The binder covered a mostly helical face of its target, a carrier domain-containing protein from Nitrosomonadales. On that face, a strip of hydrophobic side chains ran alongside several acidic ones, with loops at either end.

Target sequence: MTSFDYIRQVLIDKYEIEADVITSEATFENLGLDSLTMVELMFDVSEKYGIEIPTDRLDFKTLGEVVVLIDDMLNAQNI

The starting design was a 94-residue minibinder: SLQREAVRLFLDGAEVLRRRLIAAGAEAGGNREEYQRLAREFLAKLREKRDRLRSHPFDSEEEARRVAEEAYDEAEEDFEEFIRRFREVLERNQ

Modelled complex:
Amino acid sequence: MTSFDYIRQVLIDKYEIEADVITSEATFENLGLDSLTMVELMFDVSEKYGIEIPTDRLDFKTLGEVVVLIDDMLNAQNI
Amino acid sequence: SLQREAVRLFLDGAEVLRRRLIAAGAEAGGNREEYQRLAREFLAKLREKRDRLRSHPFDSEEEARRVAEEAYDEAEEDFEEFIRRFREVLERNQ
């Protein structure tokens, strides 16, 4: 399961976002999510993948940007 | 709306606390599980404050700013408590 698929499922299950609006290009503003929900999502990701959230790369606008960050961090861990 | 503005002001101010919370996680080491629990307790308190601002019947823009600032001051106190508890965890497992 890709990191995008995981995040999409969390948004559907935990944050009750309609599945058909969840795309890589979707902005968190358009999804109705705020910066606090973003941090909560990053903690969910951290628990799932065992990665540390970087302190200087938390300024995301789109879901795709979060996915790229996660994939970059997983690649750095050779996973 | 005044509610949306108050929430935005609160969350913008709390961004510093959010960044510090995540930075503390880099020091968790073998205490990651305890860090996560303490951090989620803090985030839940931020969520409660955000939700209060969302439903508060503000009379003016000045009131919205003042109440949002008061919520931020409370969040700072909550964050200081998170730091104290997390430091105790680190000292226990040194």

Its first two helices lay over target L36, V39 and F43, with arginines reaching toward target D34, E40, D44 and E47. All structures and binding changes here were computed by a structure prediction model, and none was measured. Every mutation below is in the binder, and each trial started from the best design so far, the incumbent.

Trial 1 was I22→L in helix 1, where the isoleucine rested against target I53, T55 and L58. Once it was made, the predicted interaction was essentially preserved, and the incumbent stayed. The leucine touched target F43 and T55, while binder L21 lost F43, so the swap seemed to trade one set of hydrophobic contacts for another.

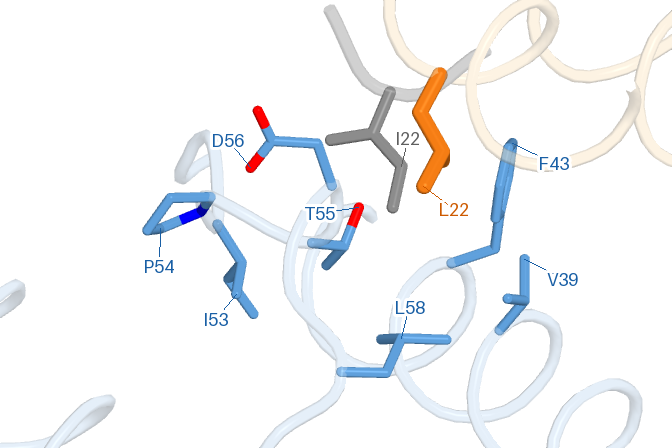
I22→L near target F43, I53, T55 and L58, with the old side chain gray, the new one orange and target residues blue. Each close-up shows one of several predicted models, with close polar atoms joined by dashes; the discussion ignores those that don't recur across predictions.

Trial 2 tried Y35→E in helix 2, replacing a ring that leaned on target F43. The modelled interface was plausibly less stable afterward. The glutamate found no lasting partner, and binder R32 lost its hydrogen bond to target S46. A carboxylate was probably a poor substitute for a ring beside phenylalanine.

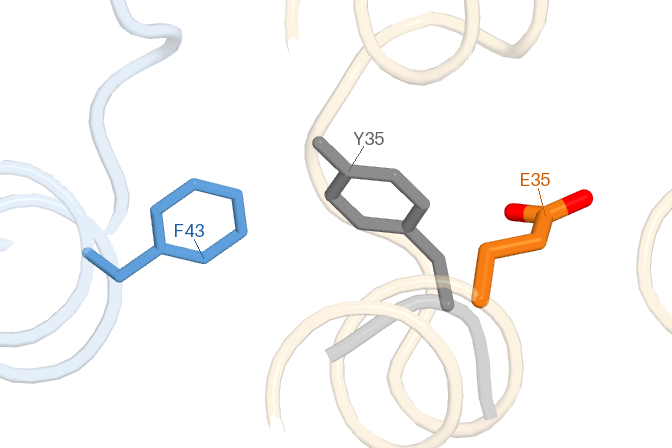
Y35→E beside target F43.

Trial 3 made Q36→H. This helix 2 glutamine lay against target F43 and E47 and hydrogen bonded to S46. Judged against the incumbent, the variant's predicted hold was firmer, and it took over. Histidine kept those contacts, settled against target S46 and added a hydrogen bond to E47. A flat ring with polar nitrogens likely suited this boundary between aromatic and polar surface.

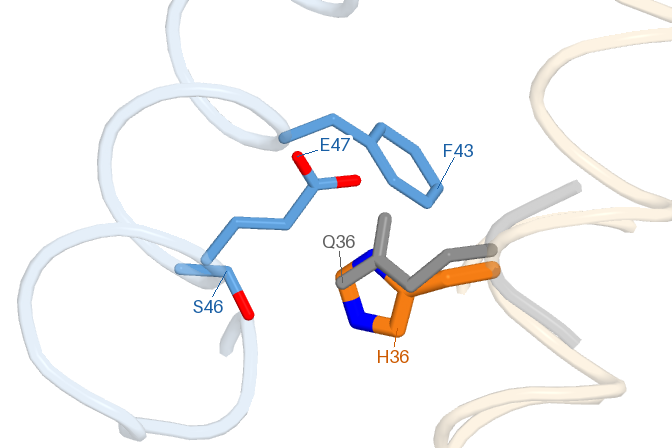
Q36→H with target F43, S46 and E47.

Trial 4 combined R18→Y/L43→Y/R50→K. R18 hydrogen bonded to target S35 and touched L36 and V39, L43 sat on target V39 and F43, and R50 met target D34, L36 and T37. The set was predicted to be unfavorable for binding. Much of that contact survived, but Y18 lost target L36 and K50 lost the hydrogen bond to T37. Binder Y35 also left target F43, and binder R54 lost its salt bridge to D34. Despite new hydrogen bonds elsewhere, the bulky rings may have disturbed the fit.

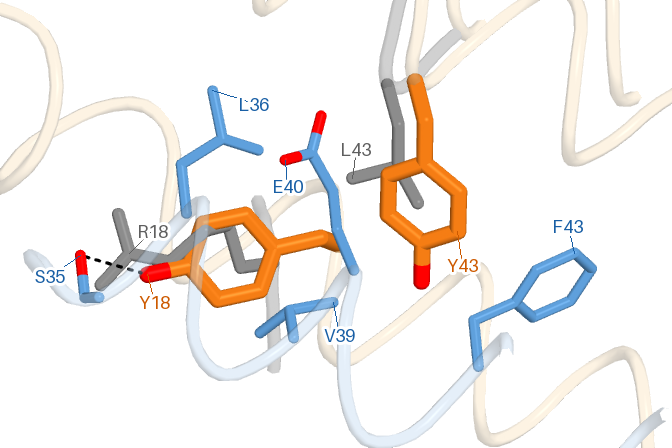
L43→Y and R18→Y with target S35, L36, V39, E40 and F43.

Trial 5 was Y35→F, again at the tyrosine lying on target F43. Of the two, the incumbent was the better predicted binder. Phenylalanine still touched target F43, so the contacts did not explain the loss, though it suggested that the hydroxyl mattered as well as the ring.

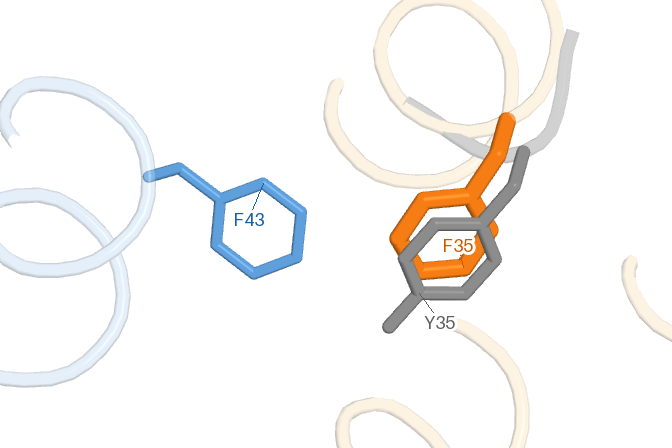
Y35→F next to target F43.

Trial 6 introduced A39→G/R40→Y/A44→G in helix 2. A39 touched target F43, and A44 had no regular partner. R40 lay on target F43 and formed salt bridges with D44 and E47, but sat near the positive K14. Under these mutations, predicted binding was better, and the variant became the incumbent. Y40 stayed on target F43 and hydrogen bonded to its backbone and to D44 and E47. G39 only grazed target F43, G44 remained uninvolved, and binder H36 lost a hydrogen bond to E47. Removing the repulsion while keeping polar contacts may have helped, although the tyrosine was never tested alone.

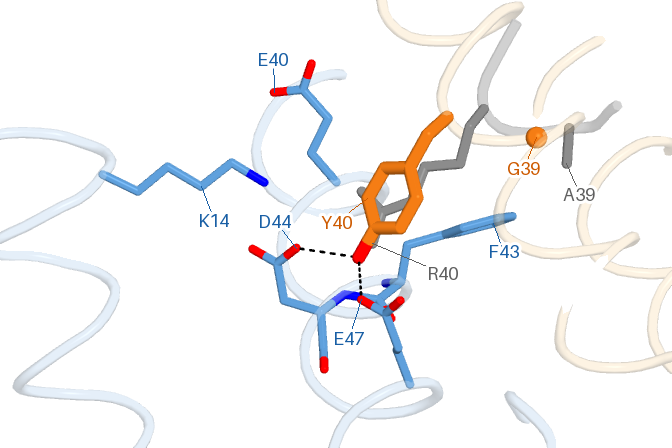
R40→Y and A39→G with target K14, E40, F43, D44 and E47.

Trial 7 brought R18→K/A23→L/G39→Y. R18 engaged target S35 and V39, while A23 and G39 only brushed target T55 and F43, respectively. Once these were made, the predicted interaction was severely undermined. The model could not place the binder reliably, leaving no contacts to interpret. One guess was that a tyrosine had no room in the glycine's spot beside target F43.

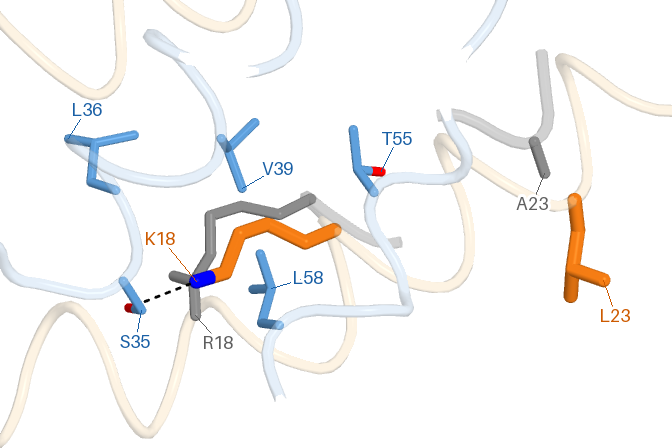
R18→K and A23→L with target S35, L36, V39, T55 and L58.

Trial 8 tested I22→V/L43→M/R50→Q. I22 spanned target V39, I53, T55 and L58, L43 covered target V39, E40 and F43, and R50 lay on target L36 and formed a salt bridge with D34. The modelled interface was plausibly far less stable. Valine reached only target T55, and glutamine offered just a hydrogen bond to D34, although methionine added L36. Thinner packing and the missing charge pair were both reasonable suspects.

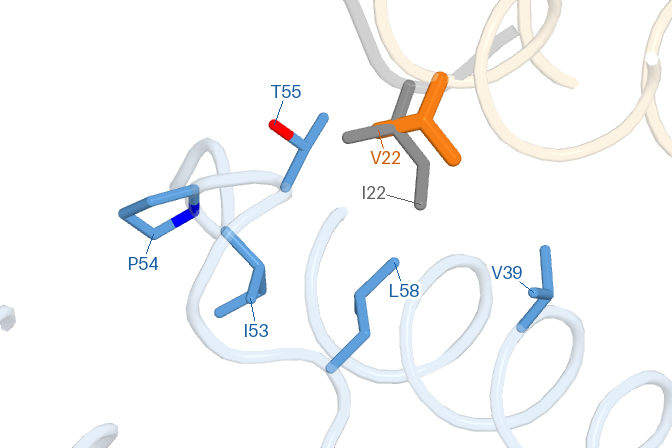
I22→V with target V39, I53, T55 and L58.

Trial 9 was R19→I/I22→L/G29→K. R19 skimmed target T55, I22 sat on target V39, I53, T55 and L58, and G29, in a loop, had no consistent contact. Against the incumbent, this variant's computed hold was firmer, and it was carried forward. I19 settled onto target T55, L22 kept V39, I53 and L58, and K29 stayed clear. Binder R32 regained hydrogen bonds to target S46 and the I51 backbone, while binder Y40 lost its backbone bonds. Since I22→L alone had been neutral earlier, the gain may have come from the two hydrophobic residues sharing the target's loop.

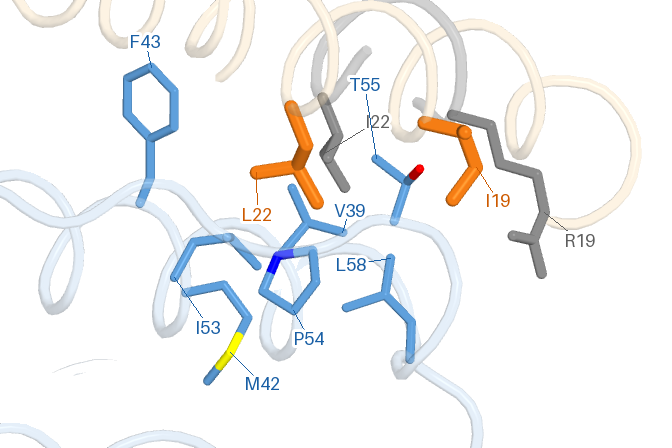
I22→L and R19→I with target V39, I53, T55 and L58.

Trial 10 made L11→V/A23→M/L43→A. L11, in helix 1, rested on target D34 and L36, A23 scarcely met target T55, and L43 lay against target E40 and F43. This combination was predicted to be highly unfavorable for binding. No trustworthy complex emerged. Shortening two interface leucines may have left gaps, but the methionine could not be ruled out.

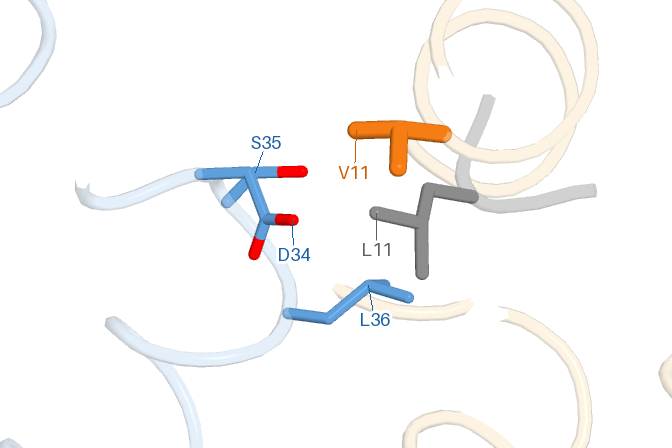
L11→V with target D34, S35 and L36.

Trial 11 tried A26→K/R32→E/D78→H. A26 grazed target E52, R32 hydrogen bonded to target S46 and the I51 backbone, and D78, in helix 3, had no steady partner. Between incumbent and variant, the prediction favored the incumbent. K26 reached target E52 and H78 stayed uninvolved, but E32 lost hold of the target, and binder H36 no longer pressed against S46. The charge reversal was the likeliest cause, since glutamate cannot donate a hydrogen bond to a backbone carbonyl.

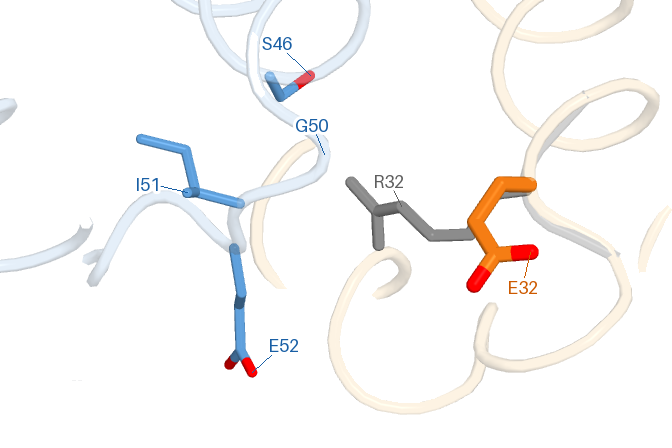
R32→E with target S46, G50, I51 and E52.

Trial 12 combined L22→I/Y40→E/L46→F. L22 touched target V39, I53 and L58, Y40 lay on target F43 and E47 and hydrogen bonded to D44 and E47, and L46 met target L36. With these mutations, predicted binding was far worse, and the model found no dependable arrangement. Isoleucine had served at binder position 22 before, so suspicion fell on placing a negative charge beside target D44 and E47, or on crowding target L36.

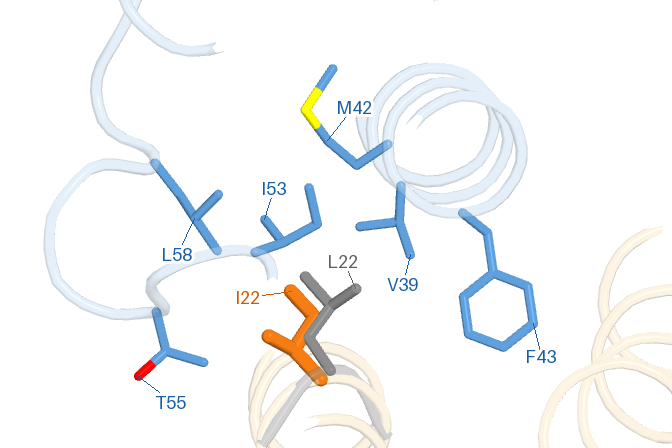
L22→I, with the variant laid onto the earlier design's pose, near target V39, I53, T55 and L58.

Trial 13 was R18→Q/L22→M/Y40→T. R18 contacted target S35, L36 and V39, L22 contacted target V39, I53 and L58, and Y40 linked target F43, D44 and E47. Once they were in place, the modelled interaction was weakened. Q18 kept only target V39, M22 shifted to F43 and I53, and T40 hardly reached F43. Threonine was probably too short to stand in for the ring and its distant hydroxyl.

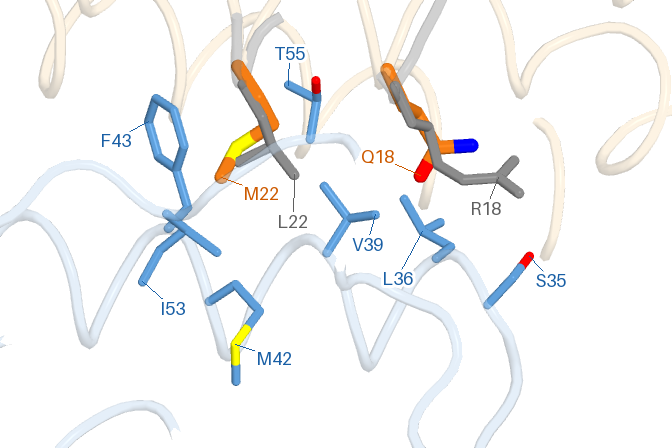
L22→M and R18→Q with target S35, L36, V39, F43 and I53.

Trial 14 introduced R18→V/L22→V/R47→K. R18 lay along target S35, L36 and V39, L22 bridged target V39, I53 and L58, and R47 formed a salt bridge with target E40. The resulting interface was plausibly less stable in the model. Lysine kept the salt bridge, but V18 touched only target V39, V22 swapped V39 for T55, and binder I19 came off T55. The valines likely lacked the reach to cover the same surface.

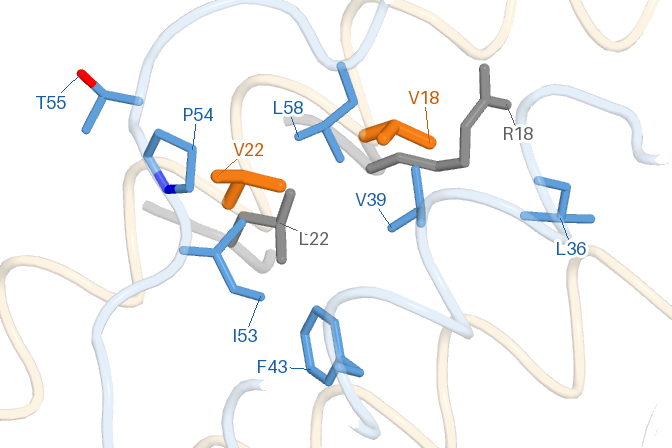
L22→V and R18→V with target L36, V39, I53, T55 and L58.

Trial 15 tested L11→V/I19→L/A23→I. L11 covered target D34 and L36, I19 sat on target T55, and A23 just brushed it. Relative to the incumbent, the variant's predicted hold was looser. V11 lost target L36, and I23 took over T55 while L19 made only glancing contact. Binder L22 also lost target I53 and L58, hinting that helix 1 had been nudged out of position.

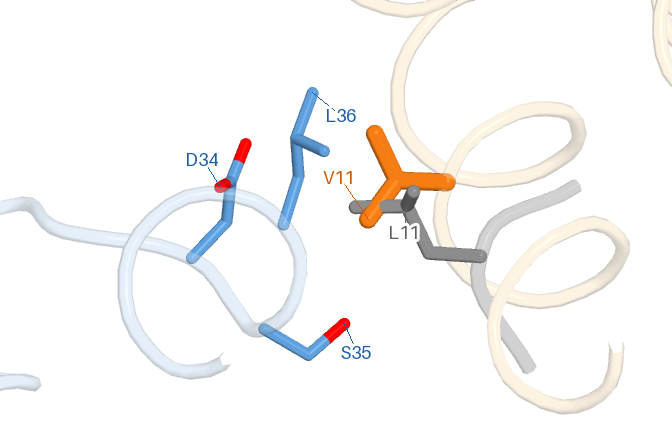
L11→V beside target D34, S35 and L36.

Trial 16 made L11→E/L21→T/A23→N. L11 touched target D34 and L36, L21 lay on target F43, and A23 sat at the edge of target T55. The set was computed to be strongly unfavorable for binding. T21 kept target F43 and N23 hydrogen bonded to T55, but E11 barely reached L36, and several other helix 1 contacts rearranged. Repulsion between the new glutamate and target D34 was a plausible contributor.

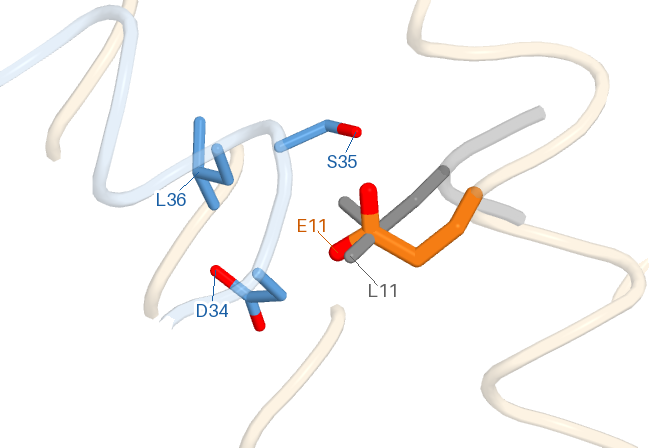
L11→E with target D34, S35 and L36.

Trial 17 was R18→M/L22→I/H36→Y. R18 hydrogen bonded to target S35 and lay along it, L36 and V39. L22 met target V39, I53 and L58, while H36 contacted target F43, S46 and E47. Neither design was clearly the better predicted binder, so the incumbent remained. M18 kept the packing without the hydrogen bond, I22 added target T55, and Y36 covered the histidine's partners and still bonded to S46. Preserving side-chain reach and shape seemed to be enough.

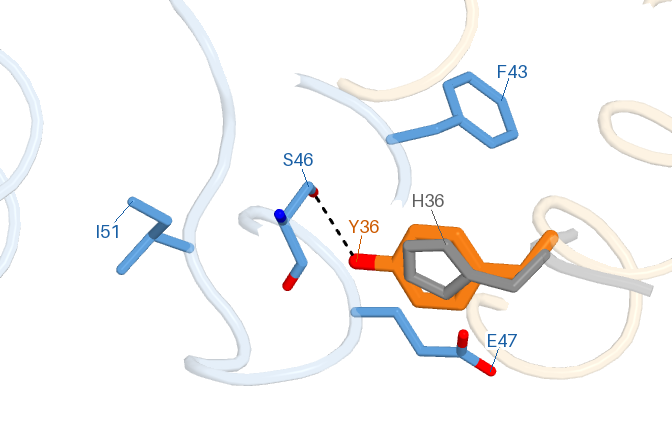
H36→Y with target F43, S46, E47 and I51.

The overall best was therefore the trial 9 design, carrying R19→I/I22→L/G29→K/Q36→H/A39→G/R40→Y/A44→G. Its interface was modelled with confidence, and it was predicted to bind far better than the start.

Final sequence: SLQREAVRLFLDGAEVLRIRLLAAGAEAKGNREEYHRLGYEFLGKLREKRDRLRSHPFDSEEEARRVAEEAYDEAEEDFEEFIRRFREVLERNQ

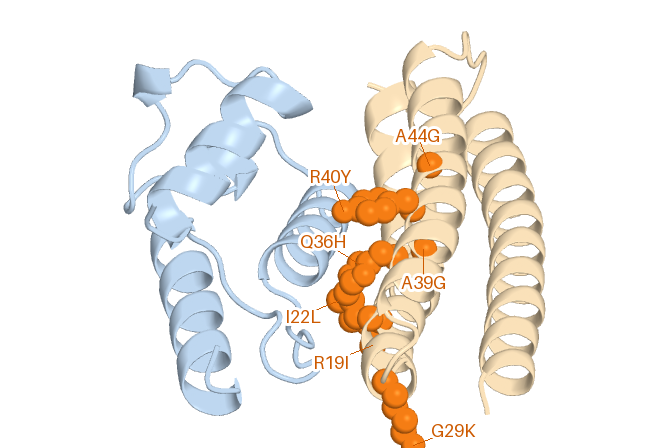
The whole final complex, with the target pale blue, the binder pale orange and side chains that differ from the start as orange spheres.

For this target, the predictions favored surrounding its F43 with binder leucines at 21 and 43 and rings at 35, 36 and 40. Those rings did best with a polar group: tyrosine at 35, histidine or perhaps tyrosine at 36 for target S46 and E47, and tyrosine at 40 for target D44 and E47. Neighboring binder position 39 stayed small.

Around target L36 and V39, they favored binder leucines at 11 and 46 and a long side chain at 18, either arginine or possibly methionine. The target loop bearing I53, T55 and L58 suited isoleucine at binder position 19 and leucine or isoleucine at 22. Binder arginines held the edges, with R32 on target S46 and I51, R47 on target E40, and R50 and R54 on target D34.

The predictions disfavored glutamate at binder positions 11, 32, 35 and 40, shorter side chains at 11, 18, 22 and 43, and larger ones at 23 and 39. Most of those mutations came in groups, so they are firmer as a pattern than as verdicts on single residues.